# Substitutions in a minibinder directed at a phage tail assembly chaperone

The target was a phage tail assembly chaperone from Enterobacterales.

Target sequence: MAKFTLNPNPIFKADVKIRVAGKSEPEVVTFTFKHLPMSKLDELKNEPVNKFFTQIIADWAIEEPYNEDNLKLLFDNYPSAAVAITTTYYNELLGNREKN

Starting binder sequence: MKLKKLVRKIMKKLGDYSGGKKITEKDFENALDEALEEIEDEIDDEEEKIAKFYFLIIFRIYLELNDNEDYEDKHVSGKDFIEFLSDLADMLDD

Computed backbone of the complex, before any changes:
């Protein structure tokens, strides 16, 4: 995505629960996300899924550094992570807007 | 509005695919639109857009990252995808 934005997207932290084979409880991993405007999310629906994740994630609390190669490794080693990250992100968007 | 409730409505709209028919992205979007229509009085326009973007990206994640890909056909097994949605609903809103 282009860097042409008049306002930087806000960031927020949220805990993502990732299922790990052989464990009864999910691992809790804190991600730092970017709160993208609806126009950006609309554009991303037509982009590769990998680009969606690199646009919404700013950092993570995993010991390894956050970068695209390690994100791919996360998804290769933890198949449920992509859905869990996405669900957490959108739940935060919904909760931030209209929670009563 | 909770995504769990919407997942279950989508699963109901996809009932015809439980017998092994394949689901295209267009088929999924149609079922999603029908499910959203059932709750349109319960949500505002922005909630509807957010929910729609979420489920469209979830479908693409399933297609691209979970080894159900056939990029030329862009289909998923209806039985397997409905089972995935059931698992998703169970993980939501705990």
């Amino acid at each position: 995505m282009a860097k042409f934005t008049l306002n930087p997207n806000p960031i927020f932290k949220a805990d993502v629960k990732i299922r790990v084979a052989g464990k009864s409880e999910p691992e809790v991993v804190t991600f730092t996300f970017k709160h993208l405007p609806m126009s950006k999310l609309d554009e991303l629906k037509n982009e590769p899924v990998n680009k969606f994740f690199t646009q919404i994630i700013a950092d993570w609390a995993i010991e390894e550094p956050y970068n695209e190669d390690n994100l791919k490794l996360l998804f290769d080693n933890y198949p449920s992570a992509a859905v869990a990250i996405t669900t957490t992100y959108y739940n935060e968007l919904l909760g931030n807007r209209e929670k009563n | 509005m909770k995504l769990k409730k919407l997942v279950r409505k989508i699963m109901k709209k996809l009932g015809d695919y439980s017998g092994g028919k394949k689901i295209t992205e267009k088929d999924f979007e149609n079922a999603l639109d029908e499910a959203l229509e059932e709750i349109e009085d319960e949500i505002d326009d922005e909630e509807e857009k957010i929910a729609k973007f979420y489920f469209l990206i979830i479908f693409r994640i399933y297609l691209e990252l979970n080894d159900n890909e056939d990029y030329e056909d862009k289909h998923v097994s209806g039985k397997d995808f409905i089972e995935f949605l059931s698992d998703l609903a169970d993980m939501l809103d705990d």

All structures and binding effects reported here were computed, not measured.

## 1. Mutant Y54N/E64L

The starting binder served as the working design. In its third helix, Y54N replaced a tyrosine that lay against target Thr86, Thr87 and Tyr90 and hydrogen-bonded to Thr87. E64L replaced a glutamate that touched target Val49 and hydrogen-bonded to its backbone.

Our model suggested that the pair severely hindered recognition of the target. No reliable complex emerged, and the mutant was discarded. Asparagine probably could not cover the same surface as a tyrosine ring, although the two effects were not separable.

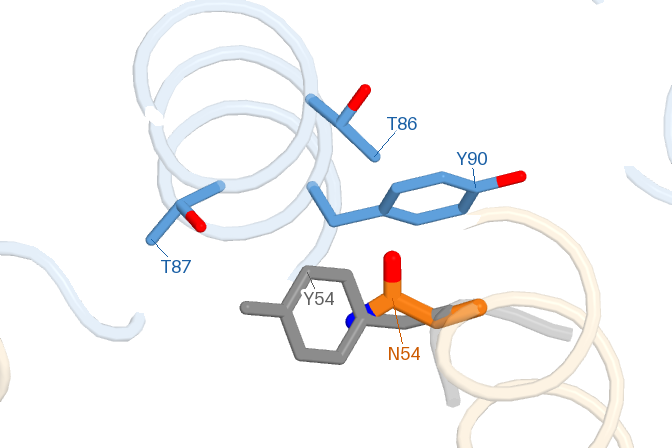
Y54N beside target Thr86, Thr87 and Tyr90, with the old side chain in gray, the new one in orange and target residues in blue. Here and below, any dashes link polar atoms that lie close in one sampled model; the text goes by what most predictions agree on, which may be fewer bonds.

## 2. Mutant E64H

E64H alone exchanged the binder glutamate that met target Val49 for histidine.

This mutant was predicted to engage the target about as tightly as the working design, which was retained. His64 only grazed target Val49 and Asn50, and the backbone hydrogen bond disappeared, suggesting that this bond contributed little.

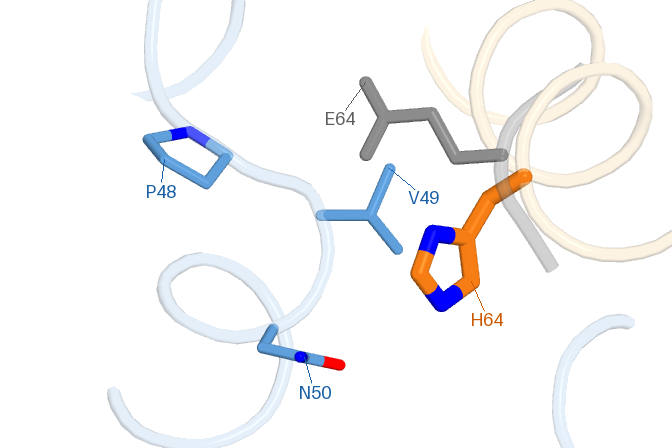
E64H with target Pro48, Val49 and Asn50.

## 3. Mutant Y54V

Y54V put a small, branched side chain in place of the binder ring that rested on target Thr86, Thr87 and Tyr90.

Against the working design, its computed binding was judged far worse, and it was rejected. The model could not place the binder with confidence. Valine has neither the reach of tyrosine nor its hydroxyl, and this single change was enough to cause the decline.

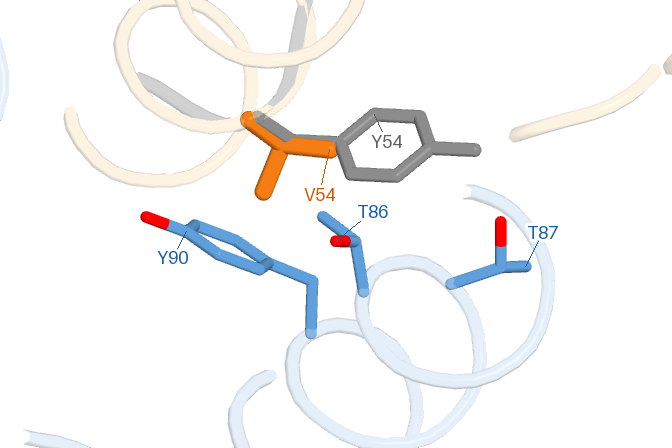
Y54V laid onto the earlier design's pose, with target Thr86, Thr87 and Tyr90.

## 4. Mutant Y54L/E64R

Y54L removed the binder's ring and hydrogen bond at target Thr87, while E64R reversed the charge of the residue beside target Val49.

The mutant was expected to adhere far less well than the working design and was set aside. Its binding geometry was uncertain. The valine result pointed toward the loss of Tyr54 as the cause, but a contribution from Arg64 could not be excluded.

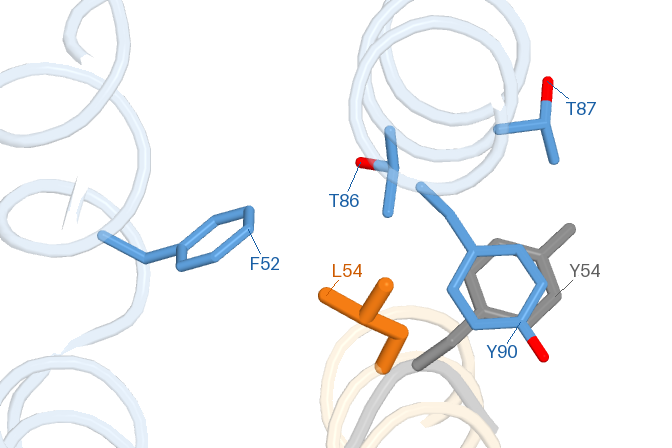
Y54L with target Phe52, Thr86, Thr87 and Tyr90.

## 5. Mutant Y54F/E64Y

Y54F deleted only the hydroxyl of binder Tyr54, the hydrogen-bonding partner of target Thr87. E64Y replaced the glutamate at target Val49 with an aromatic residue.

Together they were a large predicted loss for binding and were not kept. Phe54 still contacted target Thr86, Thr87 and Tyr90, but without the hydrogen bond. Tyr64 lay against target Phe75, and binder Phe53 lost target Met38, Asp42 and Tyr90. The hydroxyl may therefore have mattered, though Tyr64 could also have disturbed the fit.

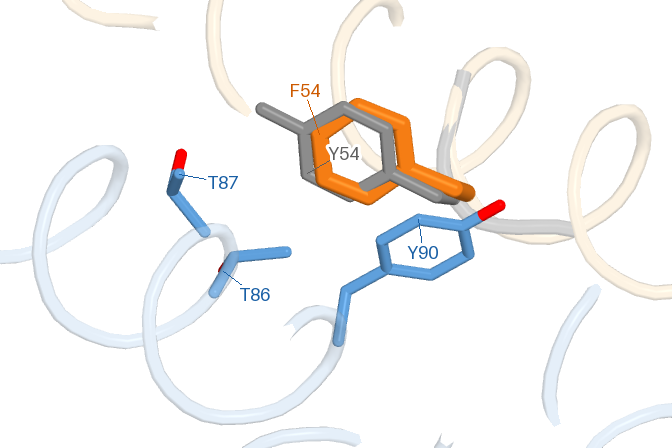
Y54F with target Thr86, Thr87 and Tyr90.

## 6. Mutant Y54W

Y54W enlarged the binder's aromatic side chain at target Thr86, Thr87 and Tyr90.

In the calculations, this mutant fell far short of the working design in binding and was dropped. Trp54 kept the same neighbours but hydrogen-bonded to the backbone of Thr86 instead of to Thr87. Binder Leu3 separated from target Leu94, and binder Phe53 from target Tyr90. The site apparently required the particular shape and hydrogen bond of tyrosine, which a larger ring could not reproduce.

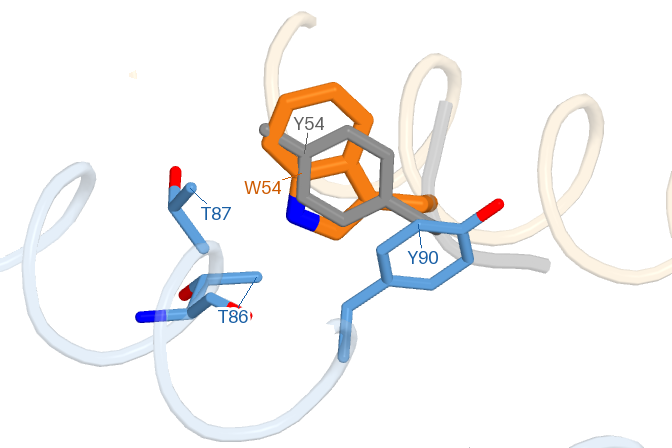
Y54W with target Thr86, Thr87 and Tyr90.

## 7. Mutant E47F

E47F replaced a glutamate in the binder's third helix that touched target Leu94 and sat near the like charge of target Glu98.

Our model suggested that the substitution hindered recognition, so the working design stood. Phe47 contacted both Leu94 and Glu98, and binder Met91 reached target Ala84. Removing a like-charge pairing might have been expected to help, and the contacts did not explain the decline.

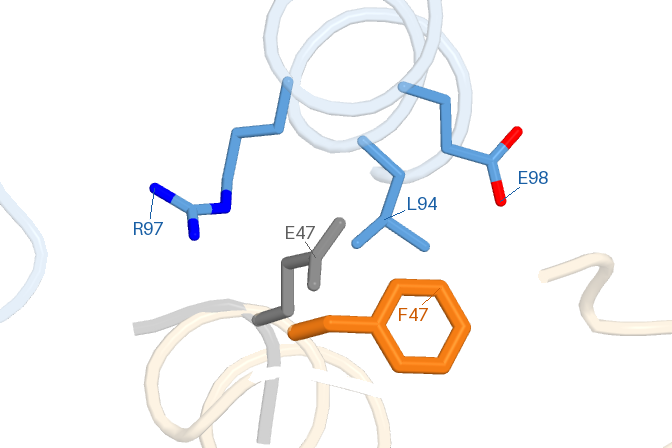
E47F with target Leu94, Arg97 and Glu98.

## 8. Mutant E46R/I57Q

Both substitutions lay in the binder's third helix. E46R replaced a glutamate that formed a salt bridge with target Arg97, and I57Q replaced an isoleucine resting against target Phe52.

The mutant was predicted to engage the target more tightly and became the working design. Arg46 gave up the salt bridge and hydrogen-bonded to the backbone of target Leu93. Gln57 kept Phe52 and also reached target Thr86. Arginine is well suited to donating a bond to a backbone carbonyl, and glutamine may have fitted a site with both aromatic and polar neighbours. Neither was tested alone, so the gain belonged to the pair.

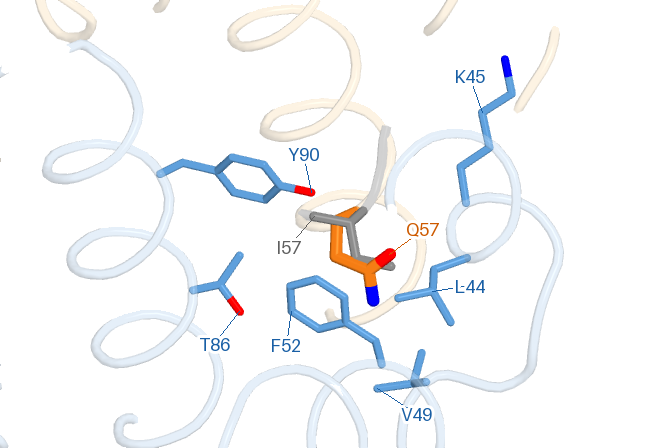
I57Q with target Leu44, Lys45, Val49, Phe52, Thr86 and Tyr90.

## 9. Mutant L92I

L92I altered a loop residue near the binder's C-terminus, where leucine made only marginal contact with target Thr87 in the working design.

Its computed binding was judged better, and it became the working design, carrying E46R and I57Q with it. Ile92 settled against Thr87. Binder Asp93 gained a salt bridge with target Lys17, while binder Leu3 and Leu88 reached target Asn91 and Val83, respectively. Binder Ile61, however, lost target Val49 and Thr86. Branching closer to the backbone may have seated the binder's tail more snugly.

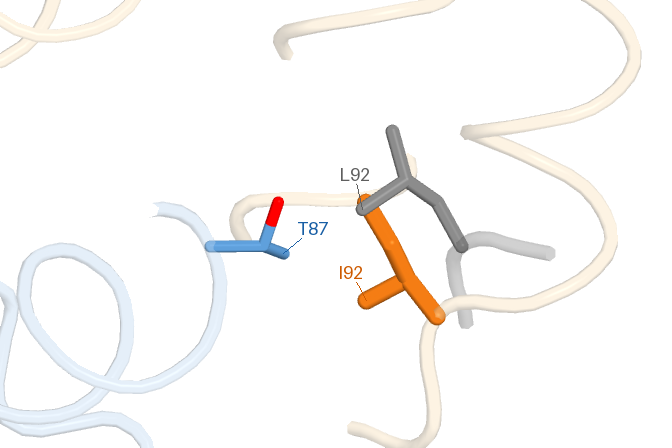
L92I with target Thr87.

## 10. Mutant F53L/R60K

In the binder's third helix, F53L replaced a ring that contacted target Met38, Leu41, Asp42 and Tyr90. R60K replaced an arginine that touched target Val49 and hydrogen-bonded to the backbone of target Lys45.

The mutant was expected to adhere about as well as the working design and was not adopted. Leu53 kept Leu41 and Tyr90 and gained Lys45, but lost Met38 and Asp42. Lys60 preserved the arginine's interactions and added a bond to the backbone of target Glu47. Each replacement plausibly conserved the chemistry that mattered.

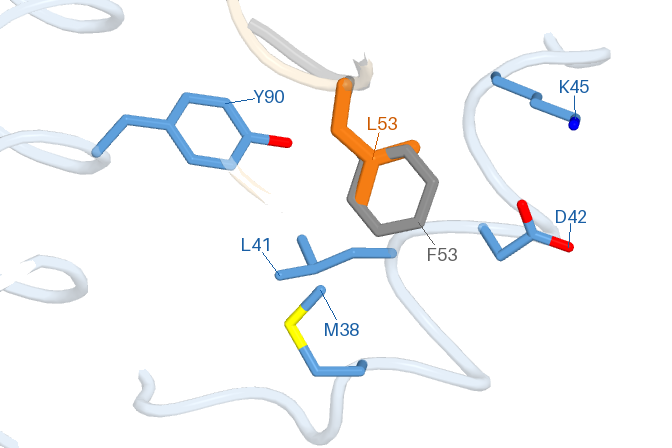
F53L with target Met38, Leu41, Asp42, Lys45 and Tyr90.

## 11. Mutant Y54I/I58M

Y54I replaced the binder tyrosine bonded to target Thr87. One helical turn away, I58M replaced an isoleucine lying against target Val83 and Thr86.

The combination was a large predicted loss for binding and was discarded. No dependable arrangement of the complex was found. Losing Tyr54 could have accounted for this, leaving the effect of Met58 unknown.

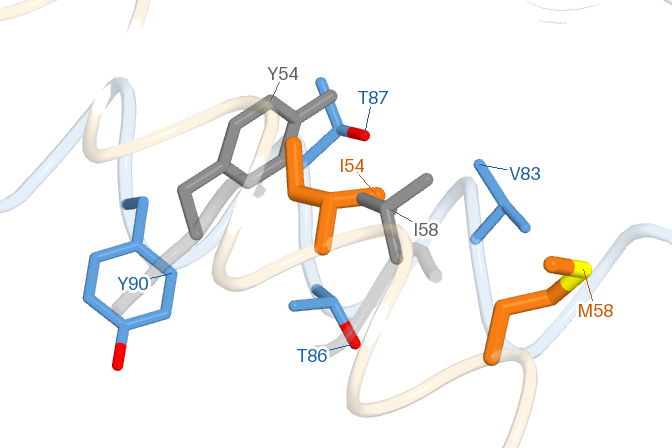
Y54I and I58M with target Val83, Thr86, Thr87 and Tyr90.

## 12. Mutant L3K/M91H

L3K placed a charge in the binder's first helix, where leucine contacted target Asn91 and Leu94. M91H replaced a fourth-helix methionine that only brushed target Arg19.

In modelled binding, the mutant greatly underperformed the working design and was rejected. Lys3 hydrogen-bonded to Asn91 but no longer touched Leu94, while His91 lay more fully against Arg19. Binder Leu88 also lost target Val83. Lost nonpolar contact was a possible cause, but this mutant could not distinguish between the substitutions.

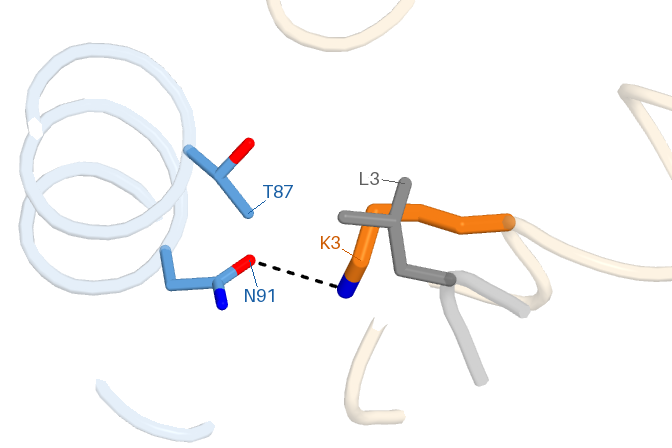
L3K with target Thr87 and Asn91, the old binder laid onto the new pose.

## 13. Mutant L3K/I58L

L3K, at the binder leucine adjoining target Asn91 and Leu94, was paired with I58L, at the isoleucine adjoining target Val83 and Thr86.

Our model suggested that these substitutions strongly hindered recognition, and neither was kept. Lys3 touched only Asn91, and Leu58 only Val83. Binder Gln57 also lost target Thr86, and binder Ile61 exchanged target Ala82 for Thr86. Because the preceding mutant had also lost the Leu94 contact, suspicion fell on L3K, although I58L may have contributed.

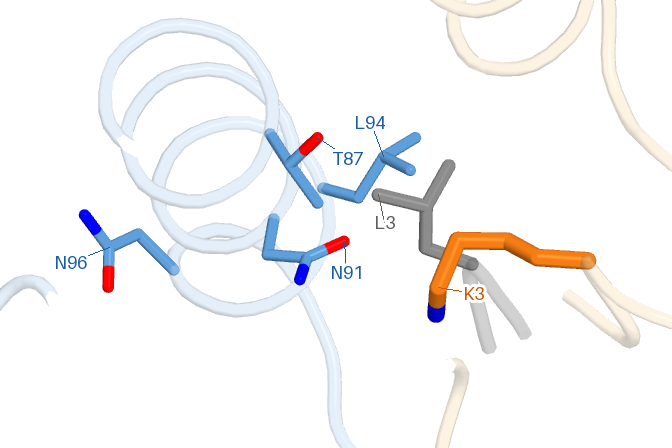
L3K with target Thr87, Asn91, Leu94 and Asn96.

## 14. Mutant F53L

F53L alone replaced the binder ring that met target Met38, Leu41, Asp42 and Tyr90.

The mutant was predicted to engage the target about as tightly as the working design, which remained unchanged. Leu53 again contacted target Leu41, Lys45 and Tyr90, suggesting that a sizeable hydrophobic residue sufficed here without being aromatic. Comparison with mutant 10 implied that R60K had also made little difference.

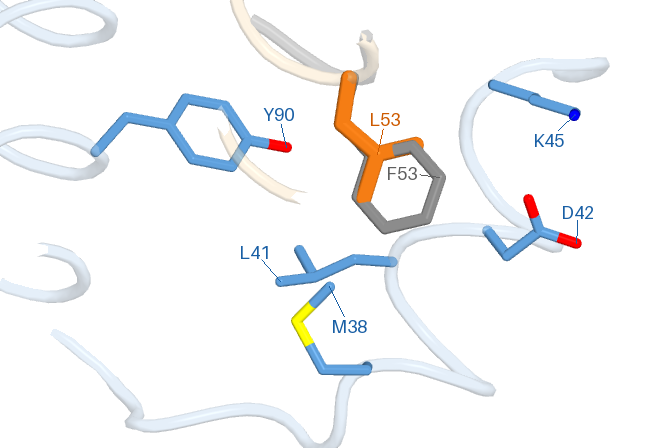
F53L with target Met38, Leu41, Asp42, Lys45 and Tyr90.

## 15. Mutant I61G

I61G removed a side chain from the binder's third helix that lay against target Phe53 and Ala82.

Its computed binding was judged far worse than that of the working design, and it was dropped. The binder could not be positioned reliably. Glycine probably left a gap against this hydrophobic surface, and its flexibility may also have destabilized the helix.

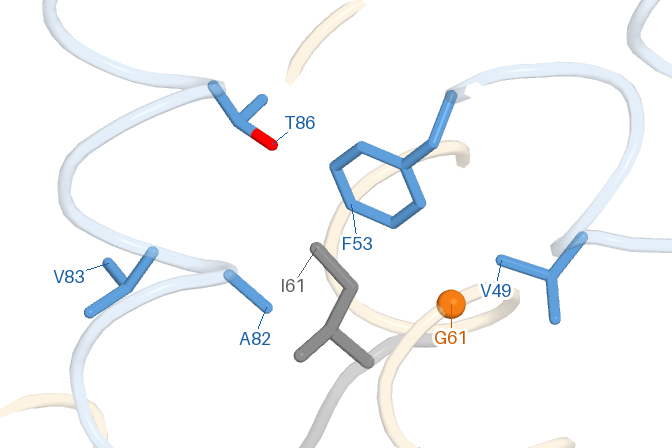
I61G with target Val49, Phe53, Ala82, Val83 and Thr86.

## 16. Mutant L3K

L3K was the sole substitution, replacing the binder leucine next to target Asn91 and Leu94.

The mutant was expected to adhere far less well than the working design and was rejected. Lys3 hydrogen-bonded to Asn91 but left Leu94, while binder Leu88 and Ile92 lost target Val83 and Thr87, respectively. A polar bond apparently could not replace the nonpolar contact. L3K was thus sufficient to account for the declines in mutants 12 and 13, leaving M91H and I58L unresolved.

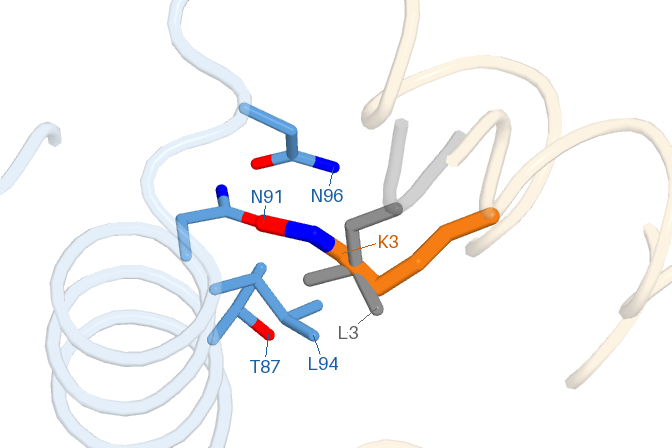
L3K alone, with target Thr87, Asn91, Leu94 and Asn96.

## 17. Mutant Y54M

Y54M introduced a long, flexible side chain where binder Tyr54 contacted target Thr86, Thr87 and Tyr90.

The substitution was a large predicted loss for binding and was not adopted. Met54 reached Thr87 and Tyr90 but lacked both the Thr86 contact and the hydrogen bond. As with the other replacements here, partial imitation of tyrosine appeared insufficient.

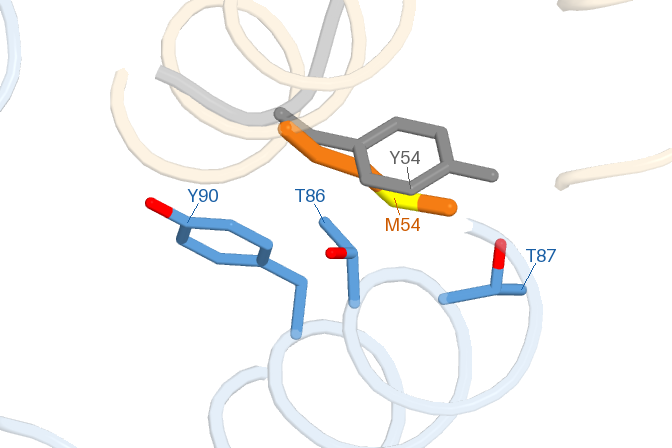
Y54M with target Thr86, Thr87 and Tyr90.

## The final design and the target's preferences

Mutant 9, carrying E46R, I57Q and L92I, was the best design overall. It was predicted to bind far better than the starting binder, and its interface was modelled with confidence.

Final binder sequence: MKLKKLVRKIMKKLGDYSGGKKITEKDFENALDEALEEIEDEIDDREEKIAKFYFLQIFRIYLELNDNEDYEDKHVSGKDFIEFLSDLADMIDD

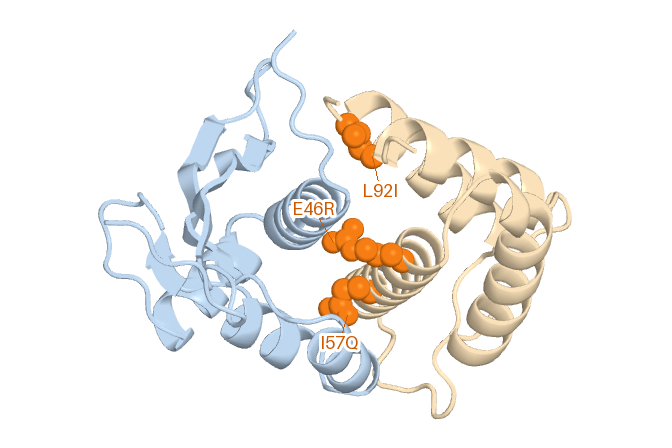
The final complex, with the target in pale blue, the binder in pale orange and side chains that differ from the start as orange spheres.

The predictions favored an interface built around the binder's third helix, with tyrosine at position 54 lying against target Thr86, Thr87 and Tyr90 and hydrogen-bonding to Thr87. They also favored hydrophobic side chains at binder position 3, beside target Leu94, and position 61, beside target Phe53 and Ala82. Binder Ile50, contacting target Met38, Tyr90, Leu93 and Leu94, was never varied, and Ile58, at target Val83 and Thr86, was never varied alone.

Around this core, the model preferred binder Arg46 and Gln57 as a pair, and isoleucine over leucine at position 92, against target Thr87. It accepted phenylalanine or leucine at binder position 53, glutamate or histidine at 64, and, at least alongside Leu53, arginine or lysine at 60. It disfavored phenylalanine at binder position 47 and, much more strongly, lysine at 3, glycine at 61 and every mutant that gave up Tyr54.